# Mutating a minibinder against uracil-DNA glycosylase

The starting design is a helical minibinder of 65 residues that rests mainly its first and third helices against uracil-DNA glycosylase, the repair enzyme that removes uracil from DNA. Nothing here comes from a binding measurement; every structure and every effect is predicted.

Target sequence: MTWKDIIENEQQKPYYGKLKEEIDKRYENSIVFPEKQNIFKAFSLTKFEDLKVVILGQDPYHGIGQAQGLSFSTPSNIKNPPSMVNILKEINDDLGKKSVCEDGDLTPWAKQGIMLLNTILTVEQGLAKSHHNLGWEIFTDNIIKYISDNKENVIFLLWGSPAISKTKLIDKNKHFILTAPHPSPLSVYRGFYGCKHFSKTNEILKKLNKEEIIW

Starting binder sequence: QPLSSEAFVIFRLAVKALRTNDMSGYSSSVRRKVRKLLSNPKMREYIRAVIEEAGNSDDLEDLDQ

Here is the predicted structure of the unmutated complex.
């Protein structure tokens, strides 16, 4: 089963017609991120058969040039947002070495089987969560449930309460769930720093006889 | 290094103050500490980036949820 098949099956459901119509209207009548061709980039960069880690974000960055269709990731020519700075600091503290993604582009992670999924896949420029309740959450909830039902031993990294609320969709007897506060400076000191999710993920992968992540 | 509980609270209040340009609800002690923090140009630049990342002002308090 490929992502193409999974997404096409999801697109056959009644709610998706309204979602598509609304999103198309928003792209036509306002400035929406990411570029339309990048909406499903997380799916194209991380094949379903290769998926071993999921990192959930909420919605795309709403600043010009930031969103590229991968949660938390920004193009290499964009100054790292504060949450990314904090993620990279925790990687360095946890692993004792700098991330391979110091420039904020998380494409190297996605190519290693880390699905960088936002729960809302589009956003209006400058208006965080502006595309909430258009149907994206139904789509991505069903994707998360599909992963839970049809794979085993996937490691979910859930940062912040909205992401943590998705544990209800994940079979904890089949998968690993690691939770922490959000990496934003507004919450990072509530326990994201010191969470050690990067080494913990590699410890799990090692026990599963799977290739560890180069973070 | 984790910030002290007070330092973290003052930081969050400084973010709110810079976003709203309003400290009228803060005690004189809190106002003094926030002003000291915001007097540092590098701290102001950092806080503006935090505000920009958070976006909509109504959602600032919910980022850690």
């Amino acid at each position: 089963m490929t992502w193409k098949d999974i997404i096409e099956n999801e697109q056959q459901k009644p709610y998706y017609g309204k979602l598509k119509e609304e999103i198309d209207k928003r792209y036509e009548n306002s400035i929406v991120f990411p570029e339309k061709q990048n909406i499903f980039k997380a799916f194209s960069l991380t094949k379903f058969e290769d998926l071993k880690v999921v990192i959930l974000g909420q919605d795309p960055y709403h600043g010009i040039g930031q969103a590229q269709g991968l949660s938390f990731s920004t193009p290499s020519n964009i100054k790292n947002p504060p949450s990314m700075v904090n993620i990279l600091k925790e990687i360095n503290d946890d692993l004792g070495k700098k991330s391979v993604c110091e420039d904020g582009d998380l494409t190297p992670w996605a190519k290693q089987g880390i699905m960088l999924l936002n729960t809302i896949l589009t956003v209006e420029q400058g208006l965080a969560k502006s595309h909430h309740n258009l149907g994206w959450e139904i789509f991505t909830d069903n994707i998360i449930k599909y992963i839970s039902d049809n794979k085993e031993n996937v490691i979910f990294l859930l940062w912040g309460s909205p992401a943590i609320s998705k544990t209800k969709l994940i079979d904890k007897n089949k998968h690993f769930i690691l939770t922490a506060p959000h990496p934003s400076p507004l919450s990072v000191y509530r326990g994201f720093y010191g969470c050690k999710h990067f080494s913990k993920t590699n410890e799990i992968l090692k026990k599963l006889n799977k290739e560890e992540i180069i973070w | 290094q984790p910030l002290s509980s007070e330092a973290f609270v003052i930081f969050r209040l400084a973010v709110k103050a810079l976003r709203t340009n309003d400290m009228s609800g803060y005690s004189s002690s809190v106002r003094r500490k926030v002003r000291k923090l915001l007097s540092n140009p590098k701290m102001r630049e950092y806080i503006r980036a935090v505000i920009e990342e958070a976006g909509n002002s109504d959602d600032l308090e919910d980022l850690d949820q």

Much of the interface surrounds the target's Pro185 and Leu186, nonpolar loop residues covered by the binder's Phe8, Phe11, Val15, Tyr46, Val50 and Leu63. Binder Arg12 hydrogen-bonds to the backbone of that loop, and binder Leu3 lies against target Tyr189. At a second patch, the binder's Ala49, Val50 and Glu53 meet target Pro82, with Glu53 also hydrogen-bonding to target Ser83.

Each candidate is made from the parent sequence, meaning the best design so far, and is compared with it. All mutations are in the binder.

## Valine in place of Arg12, histidine in place of Tyr46, tryptophan in place of Asp59

With these three mutations, the candidate is less likely to bind, by the model, and is set aside. Val12 loses the arginine's hydrogen bond to the backbone of target Leu186. His46 still covers target Pro185, and Trp59 adds contact with target Leu186. The lost bond is a plausible cost, but the three effects cannot be separated.

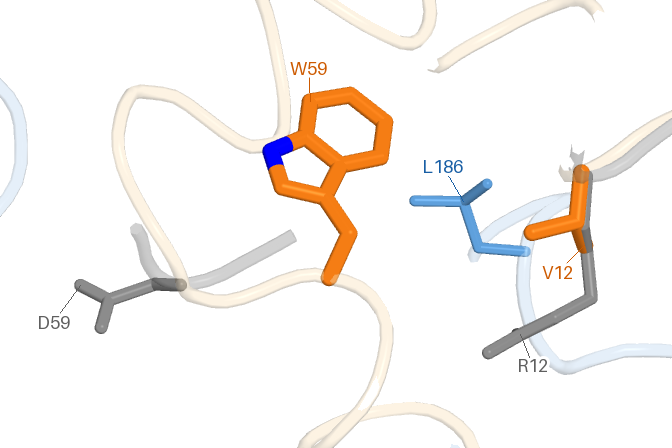
Tryptophan in place of Asp59 and valine in place of Arg12 near target Leu186, with the old binder laid onto the new pose, old side chains gray, new ones orange and target residues blue. Only one of the repeated predictions is pictured each time, with dashes for its possible hydrogen bonds; the text follows the consensus of the predictions, so the two can differ.

## Tryptophan in place of Phe8, isoleucine in place of Val15, valine in place of Tyr46

The model finds this candidate far less likely to bind, so the parent sequence stands. The original residues all lie on one target loop: Phe8 spans its Leu186, Ser187, Tyr189 and Arg190, Val15 meets its Leu186, and Tyr46 its Pro185. The mutant cannot be placed reliably, leaving its contacts unknown. Enlarging two side chains while shrinking a third may spoil the fit, even though all remain hydrophobic.

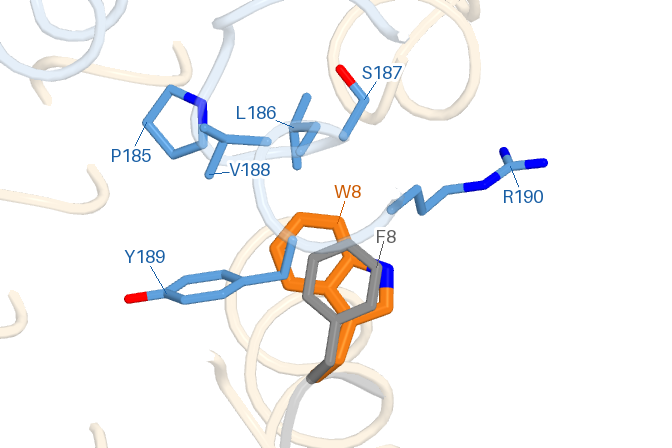
Tryptophan in place of Phe8, laid onto the earlier pose beside target residues Pro185 through Arg190.

## Alanine in place of Glu52, proline in place of Ala54, glutamate in place of Asp62

This combination is more likely to bind, by the model, and becomes the parent sequence. Where Ala54 only grazed the target, Pro54 rests on the target's Asp59, Pro60 and Tyr61. Glu62, one methylene longer than aspartate, forms a new salt bridge with target Arg190. Ala52 keeps the hydrogen bond to target His62, which uses the binder's backbone and so needs no particular side chain.

The binder also shifts, bringing its Tyr46 onto target Pro82 and its Asn56 onto target Leu186, while its Leu63 withdraws. Both the rigid proline ring and the new charge pair may help, though neither is tested alone.

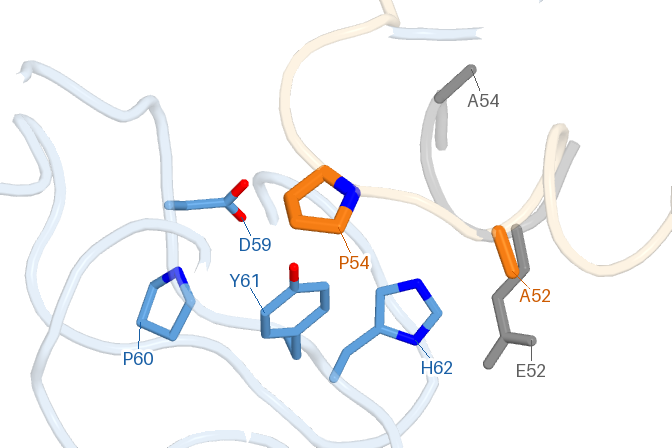
Proline in place of Ala54 and alanine in place of Glu52 beside target Asp59, Pro60, Tyr61 and His62, with the old binder laid onto the new pose.

## Tyrosine in place of Glu45

Tyrosine here makes binding less likely in the model and is not kept. Old and new side chains alike only brush target Lys79. Glutamate formed a salt bridge with that lysine in the starting design, so it may still supply an attraction that a neutral ring cannot. A new contact between binder Pro2 and target Tyr189 does not compensate.

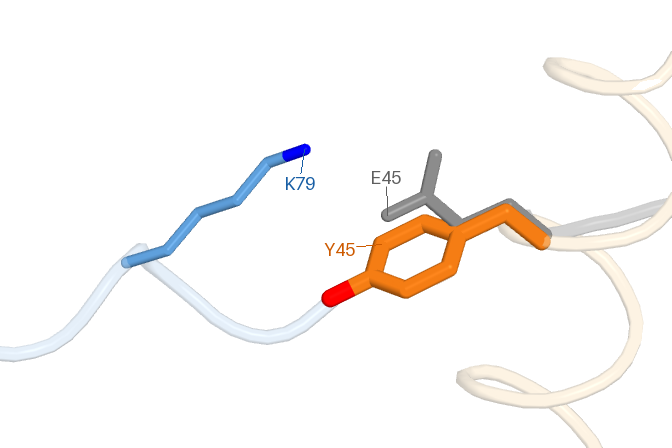
Tyrosine in place of Glu45, near target Lys79.

## Tyrosine in place of Leu3

By the model, the Tyr3 candidate is about as likely to bind as the parent sequence, which retains leucine. Both residues lie against target Tyr189, and the mutant adds a backbone hydrogen bond to it. An extra bond near a chain end may be worth little, since exposed groups can bond to water instead.

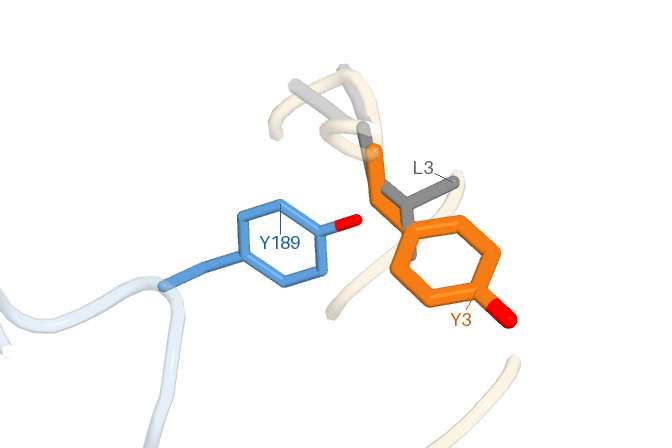
Tyrosine in place of Leu3, beside target Tyr189.

## Serine in place of Phe11, valine in place of Arg12, valine in place of Pro54

Binding is predicted to be far less likely, and all three mutations are dropped. In the parent sequence, Phe11 covers target Pro185, Arg12 bonds to the backbone of target Leu186, and Pro54 sits on target Asp59 through Tyr61. No dependable arrangement emerges for the mutant complex. Disturbing three points of attachment together is probably too much, but the share of each is unknown.

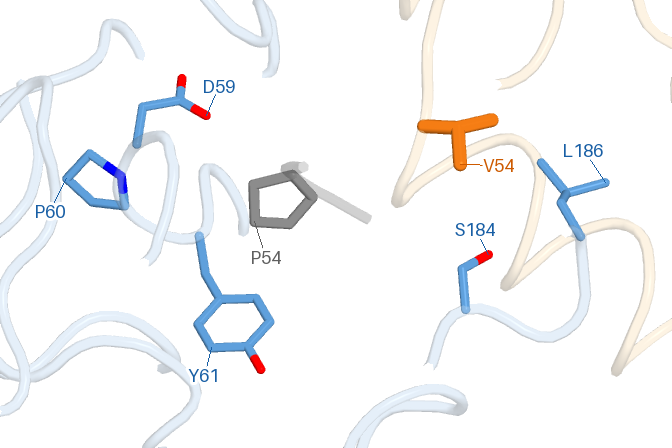
Valine in place of Pro54, laid onto the earlier pose among target Asp59, Pro60, Tyr61, Ser184 and Leu186.

## Valine in place of Phe8, histidine in place of Glu53, glutamate in place of Asp58

The model rates this candidate far less likely to bind, and it is discarded. Its position on the target is uncertain, so only the old contacts offer clues. Valine probably cannot span the target's Leu186, Tyr189 and Arg190 as Phe8 does, and histidine may not reproduce the hydrogen bonds from Glu53 to target Ser83. Binder Asp58, which only skims target Pro162, has less contact to lose.

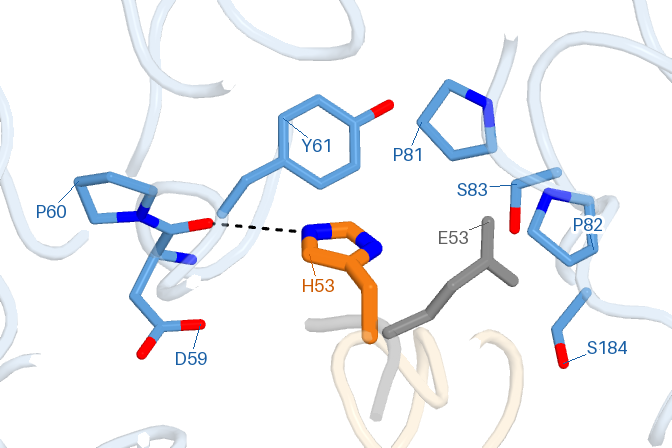
Histidine in place of Glu53, with target residues including Tyr61, Pro81, Pro82 and Ser83.

## Tyrosine in place of Gln1, valine in place of Arg12, tyrosine in place of Leu60

Together these mutations leave the design far less likely to bind, by the model, and the parent sequence is unchanged. Tyr1 keeps a backbone hydrogen bond to target Tyr189 and adds packing there, while Tyr60 meets target Leu186 as leucine did. Val12, however, loses the bond to the Leu186 backbone, and the binder's Leu3 and Asn56 lose their packing. Every candidate so far carrying Val12 has fared poorly, which casts suspicion on it without isolating it.

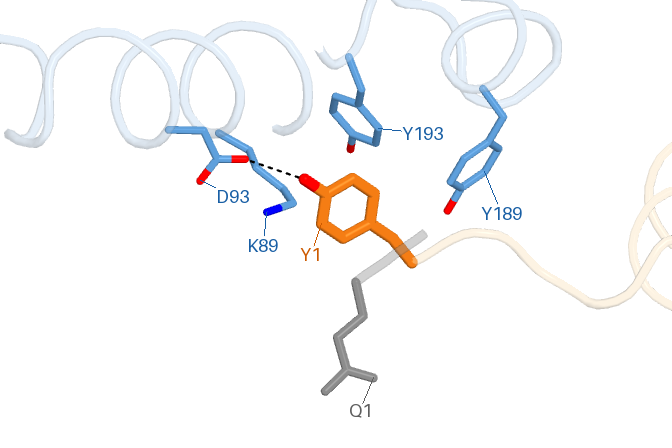
Tyrosine in place of Gln1, with target Lys89, Asp93, Tyr189 and Tyr193.

## Isoleucine in place of Val50, tyrosine in place of Asn56, asparagine in place of Ser57

This candidate is computed to be less likely to bind and goes no further. Ile50 still touches the target's Pro82, Pro185 and Leu186, Tyr56 stays on that leucine, and Asn57 remains peripheral. The losses appear in the binder's first helix, where Phe8 leaves target Tyr189 and Phe11 leaves target Pro185. All three new side chains are larger, so their bulk may prop that helix away.

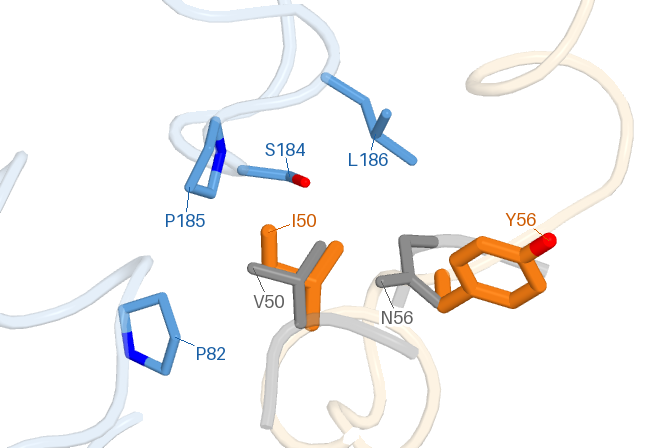
Isoleucine in place of Val50 and tyrosine in place of Asn56, with target Pro82, Ser184, Pro185 and Leu186.

## Tyrosine in place of Phe11

Adding a hydroxyl to Phe11 lowers the modelled likelihood of binding, so phenylalanine stays. Either ring covers target Pro185, and the contacts do not explain the difference. One possibility is that the hydroxyl gives up water without finding a new partner.

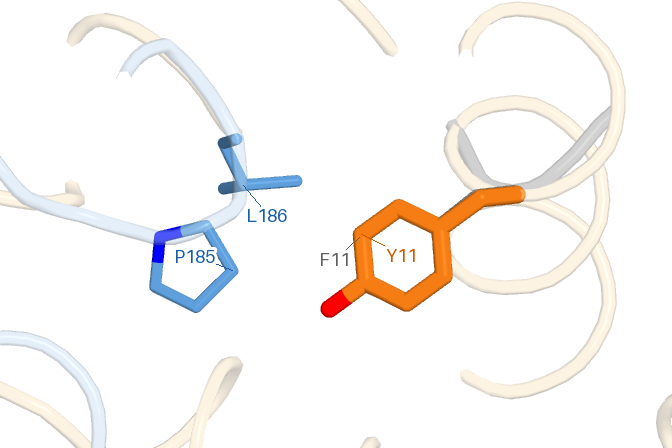
Tyrosine in place of Phe11, beside target Pro185 and Leu186.

## Histidine in place of Gly55

The His55 candidate is less likely to bind, by the model, and glycine is retained. Glycine makes only slight contact, whereas histidine lies against the target's Gln58 and His182 and hydrogen-bonds to its Ser83 and His182. Binder Ser57 also gains a bond to target Lys129. More contacts need not mean a better design: glycine may permit a loop shape that histidine strains, or burying the polar ring may cost more than its bonds repay.

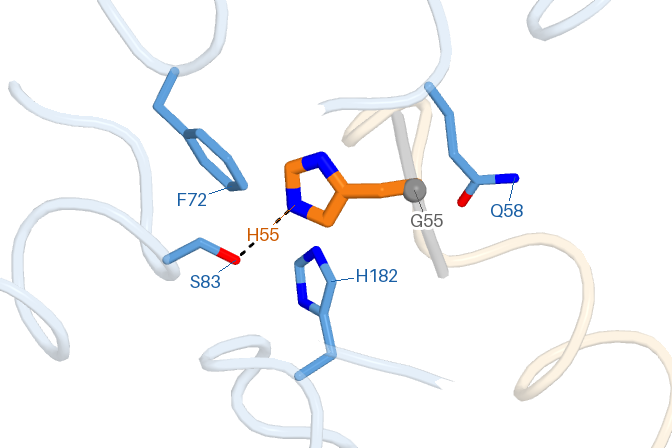
Histidine in place of Gly55, among target Gln58, Phe72, Ser83 and His182.

## Threonine in place of Leu60

With threonine here, the model judges binding less likely, and the mutation is dropped. Leucine rests against target Leu186, but the shorter, more polar threonine makes no lasting contact with the target. The lost hydrophobic cover seems to outweigh gains elsewhere, including salt bridges from binder Glu45 to target Lys79 and from binder Asp58 to target Lys129.

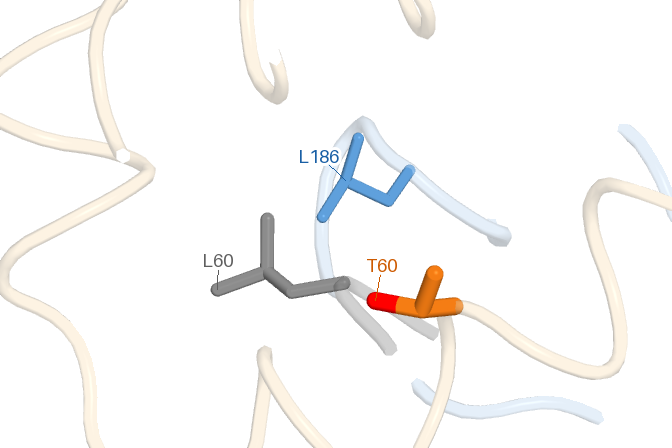
Threonine in place of Leu60, near target Leu186.

## Tyrosine in place of Leu60

Tyrosine at the same position makes the design more likely to bind, by the model, and joins the parent sequence. Both leucine and tyrosine touch target Leu186, so the gain involves no new partner for this residue. A broad ring may cover that side chain more fully, which fits the order of threonine, then leucine, then tyrosine. The earlier loss with Tyr1, Val12 and Tyr60 therefore points to the other two mutations, or to the combination.

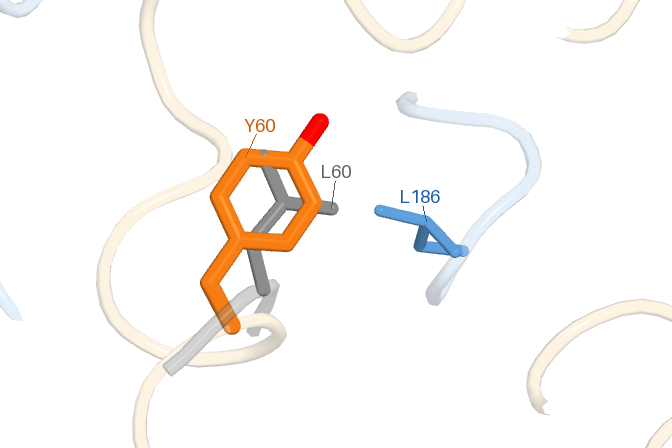
Tyrosine in place of Leu60, near target Leu186.

## Leucine in place of Pro2, tryptophan in place of Ala49, asparagine in place of Pro54

The predicted likelihood of binding falls sharply, and none of these mutations is carried forward. Leu2, like proline, hardly reaches target Tyr189. Trp49 spreads beyond target Pro82 to its Lys79, Pro81 and Val85, while Asn54 gives up the proline's seat on target Asp59 and Tyr61. The binder shifts, its Tyr46 leaving target Pro82 and its Asn56 leaving target Ser184 and Leu186. The bulky tryptophan, the loss of Pro54 or both could drive this movement.

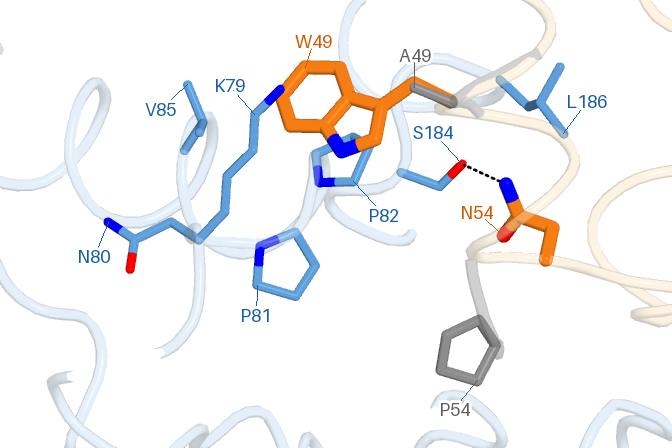
Asparagine in place of Pro54 and tryptophan in place of Ala49 near target residues including Lys79, Pro82, Ser184 and Leu186, with the old binder laid onto the new pose.

## Tryptophan in place of Gln1, histidine in place of Ala52, histidine in place of Ser57

By the model, this candidate is far less likely to bind, so the parent sequence holds. Trp1 gains packing on target Tyr189, and His52 on target His62. Against that, His57 loses the hydrogen bond that serine now makes to target Gln58, and binder Phe8 parts from target Arg190. These losses may matter more than the added ring contacts, though no single mutation can be blamed.

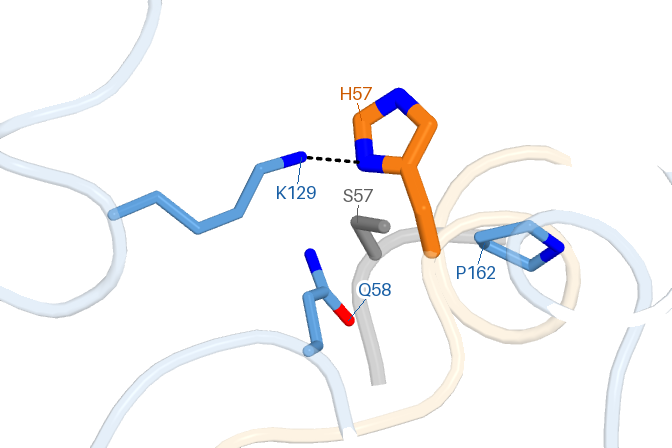
Histidine in place of Ser57, with target Gln58, Lys129 and Pro162.

## Aspartate in place of Glu53

Shortening Glu53 to aspartate makes binding far less likely in the model, and glutamate stays. Asp53 keeps the charge, the contact with target Pro82 and the hydrogen bonds to target Ser83, but no longer reaches target Pro81. Binder Phe8 also loses target Arg190, and binder Pro54 loses target Asp59. Making the same bonds with a shorter side chain may pull the rest of the interface out of register.

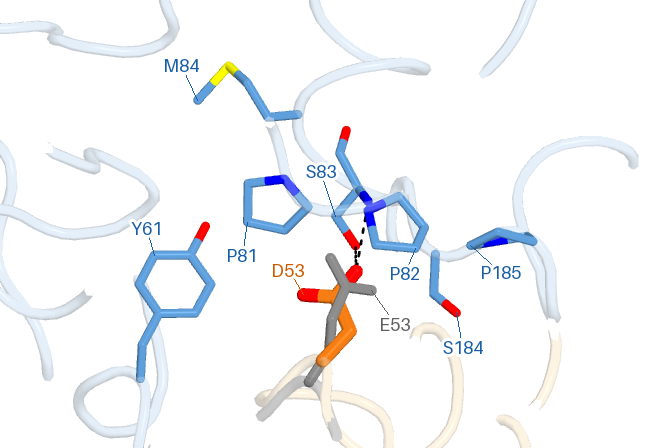
Aspartate in place of Glu53, with target residues including Pro81, Pro82 and Ser83.

## Glutamate in place of Asp59

Lengthening binder Asp59 to glutamate leaves the modelled likelihood of binding essentially unchanged, and aspartate is kept. Glu59 still touches target Leu186, and adds contact with target Ser187 and a salt bridge to target Arg190. That arginine already pairs with binder Glu62, so a second acid may have little to add.

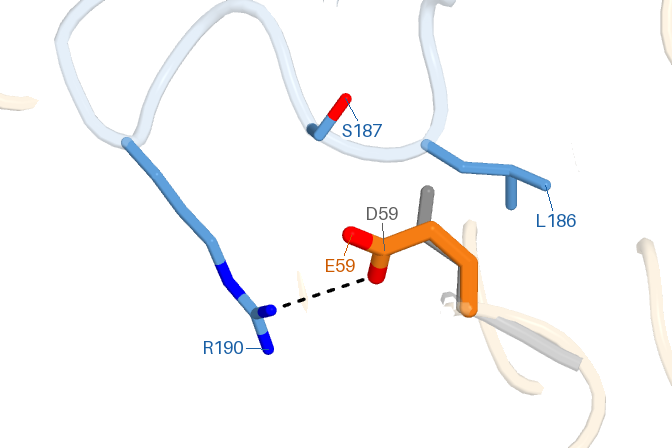
Glutamate in place of binder Asp59, with target Leu186, Ser187 and Arg190.

## The final design

The best design carries alanine in place of Glu52, proline in place of Ala54, tyrosine in place of Leu60 and glutamate in place of Asp62. By the model, it is far more likely to bind than the starting design, and its interface is predicted with confidence.

Final binder sequence: QPLSSEAFVIFRLAVKALRTNDMSGYSSSVRRKVRKLLSNPKMREYIRAVIAEPGNSDDYEELDQ

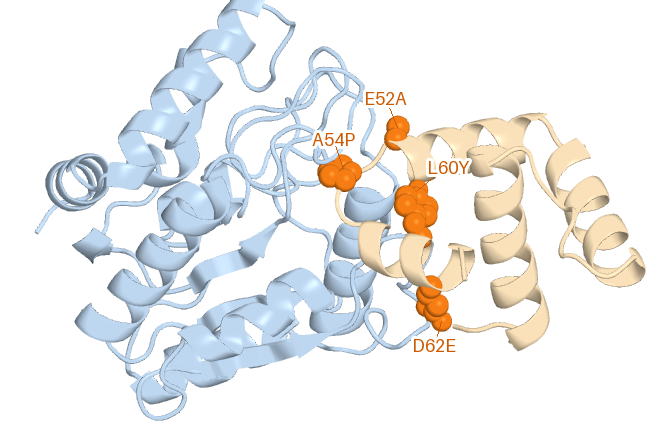
The whole final complex, with the target pale blue, the binder pale orange and side chains that differ from the start as orange spheres.

## What this target wants from a binder

The predictions favor close hydrophobic cover over the target's Pro185 and Leu186, supplied by the binder's Phe8, Phe11, Val15, Tyr46, Val50 and Tyr60. Single mutations support phenylalanine over tyrosine at position 11, and an aromatic ring over smaller side chains at position 60.

At the target's Pro81 through Ser83, they favor the full reach of glutamate at binder position 53, with glycine nearby at 55 and an acid at 45 facing target Lys79. Proline at 54 against target Tyr61, glutamate at 62 opposite target Arg190, and arginine at 12 on the backbone of target Leu186 also appear useful, although that evidence comes from combined mutations. The binder's small polar Asn56, Ser57 and Asp58 complete the interface, hydrogen-bonding to the target's Ser184, Gln58 and Ser161 respectively.

The predictions argue against shortening the side chains at 53 or 60, filling position 55 with histidine and, less certainly, adding bulk at 49, 50, 56 or 57 or resizing Phe8. Extra contacts at the binder's amino terminus bring no evident benefit. They favor adding a contact only when the existing fit around the target's Pro82, Ser83, Pro185 and Leu186 survives it.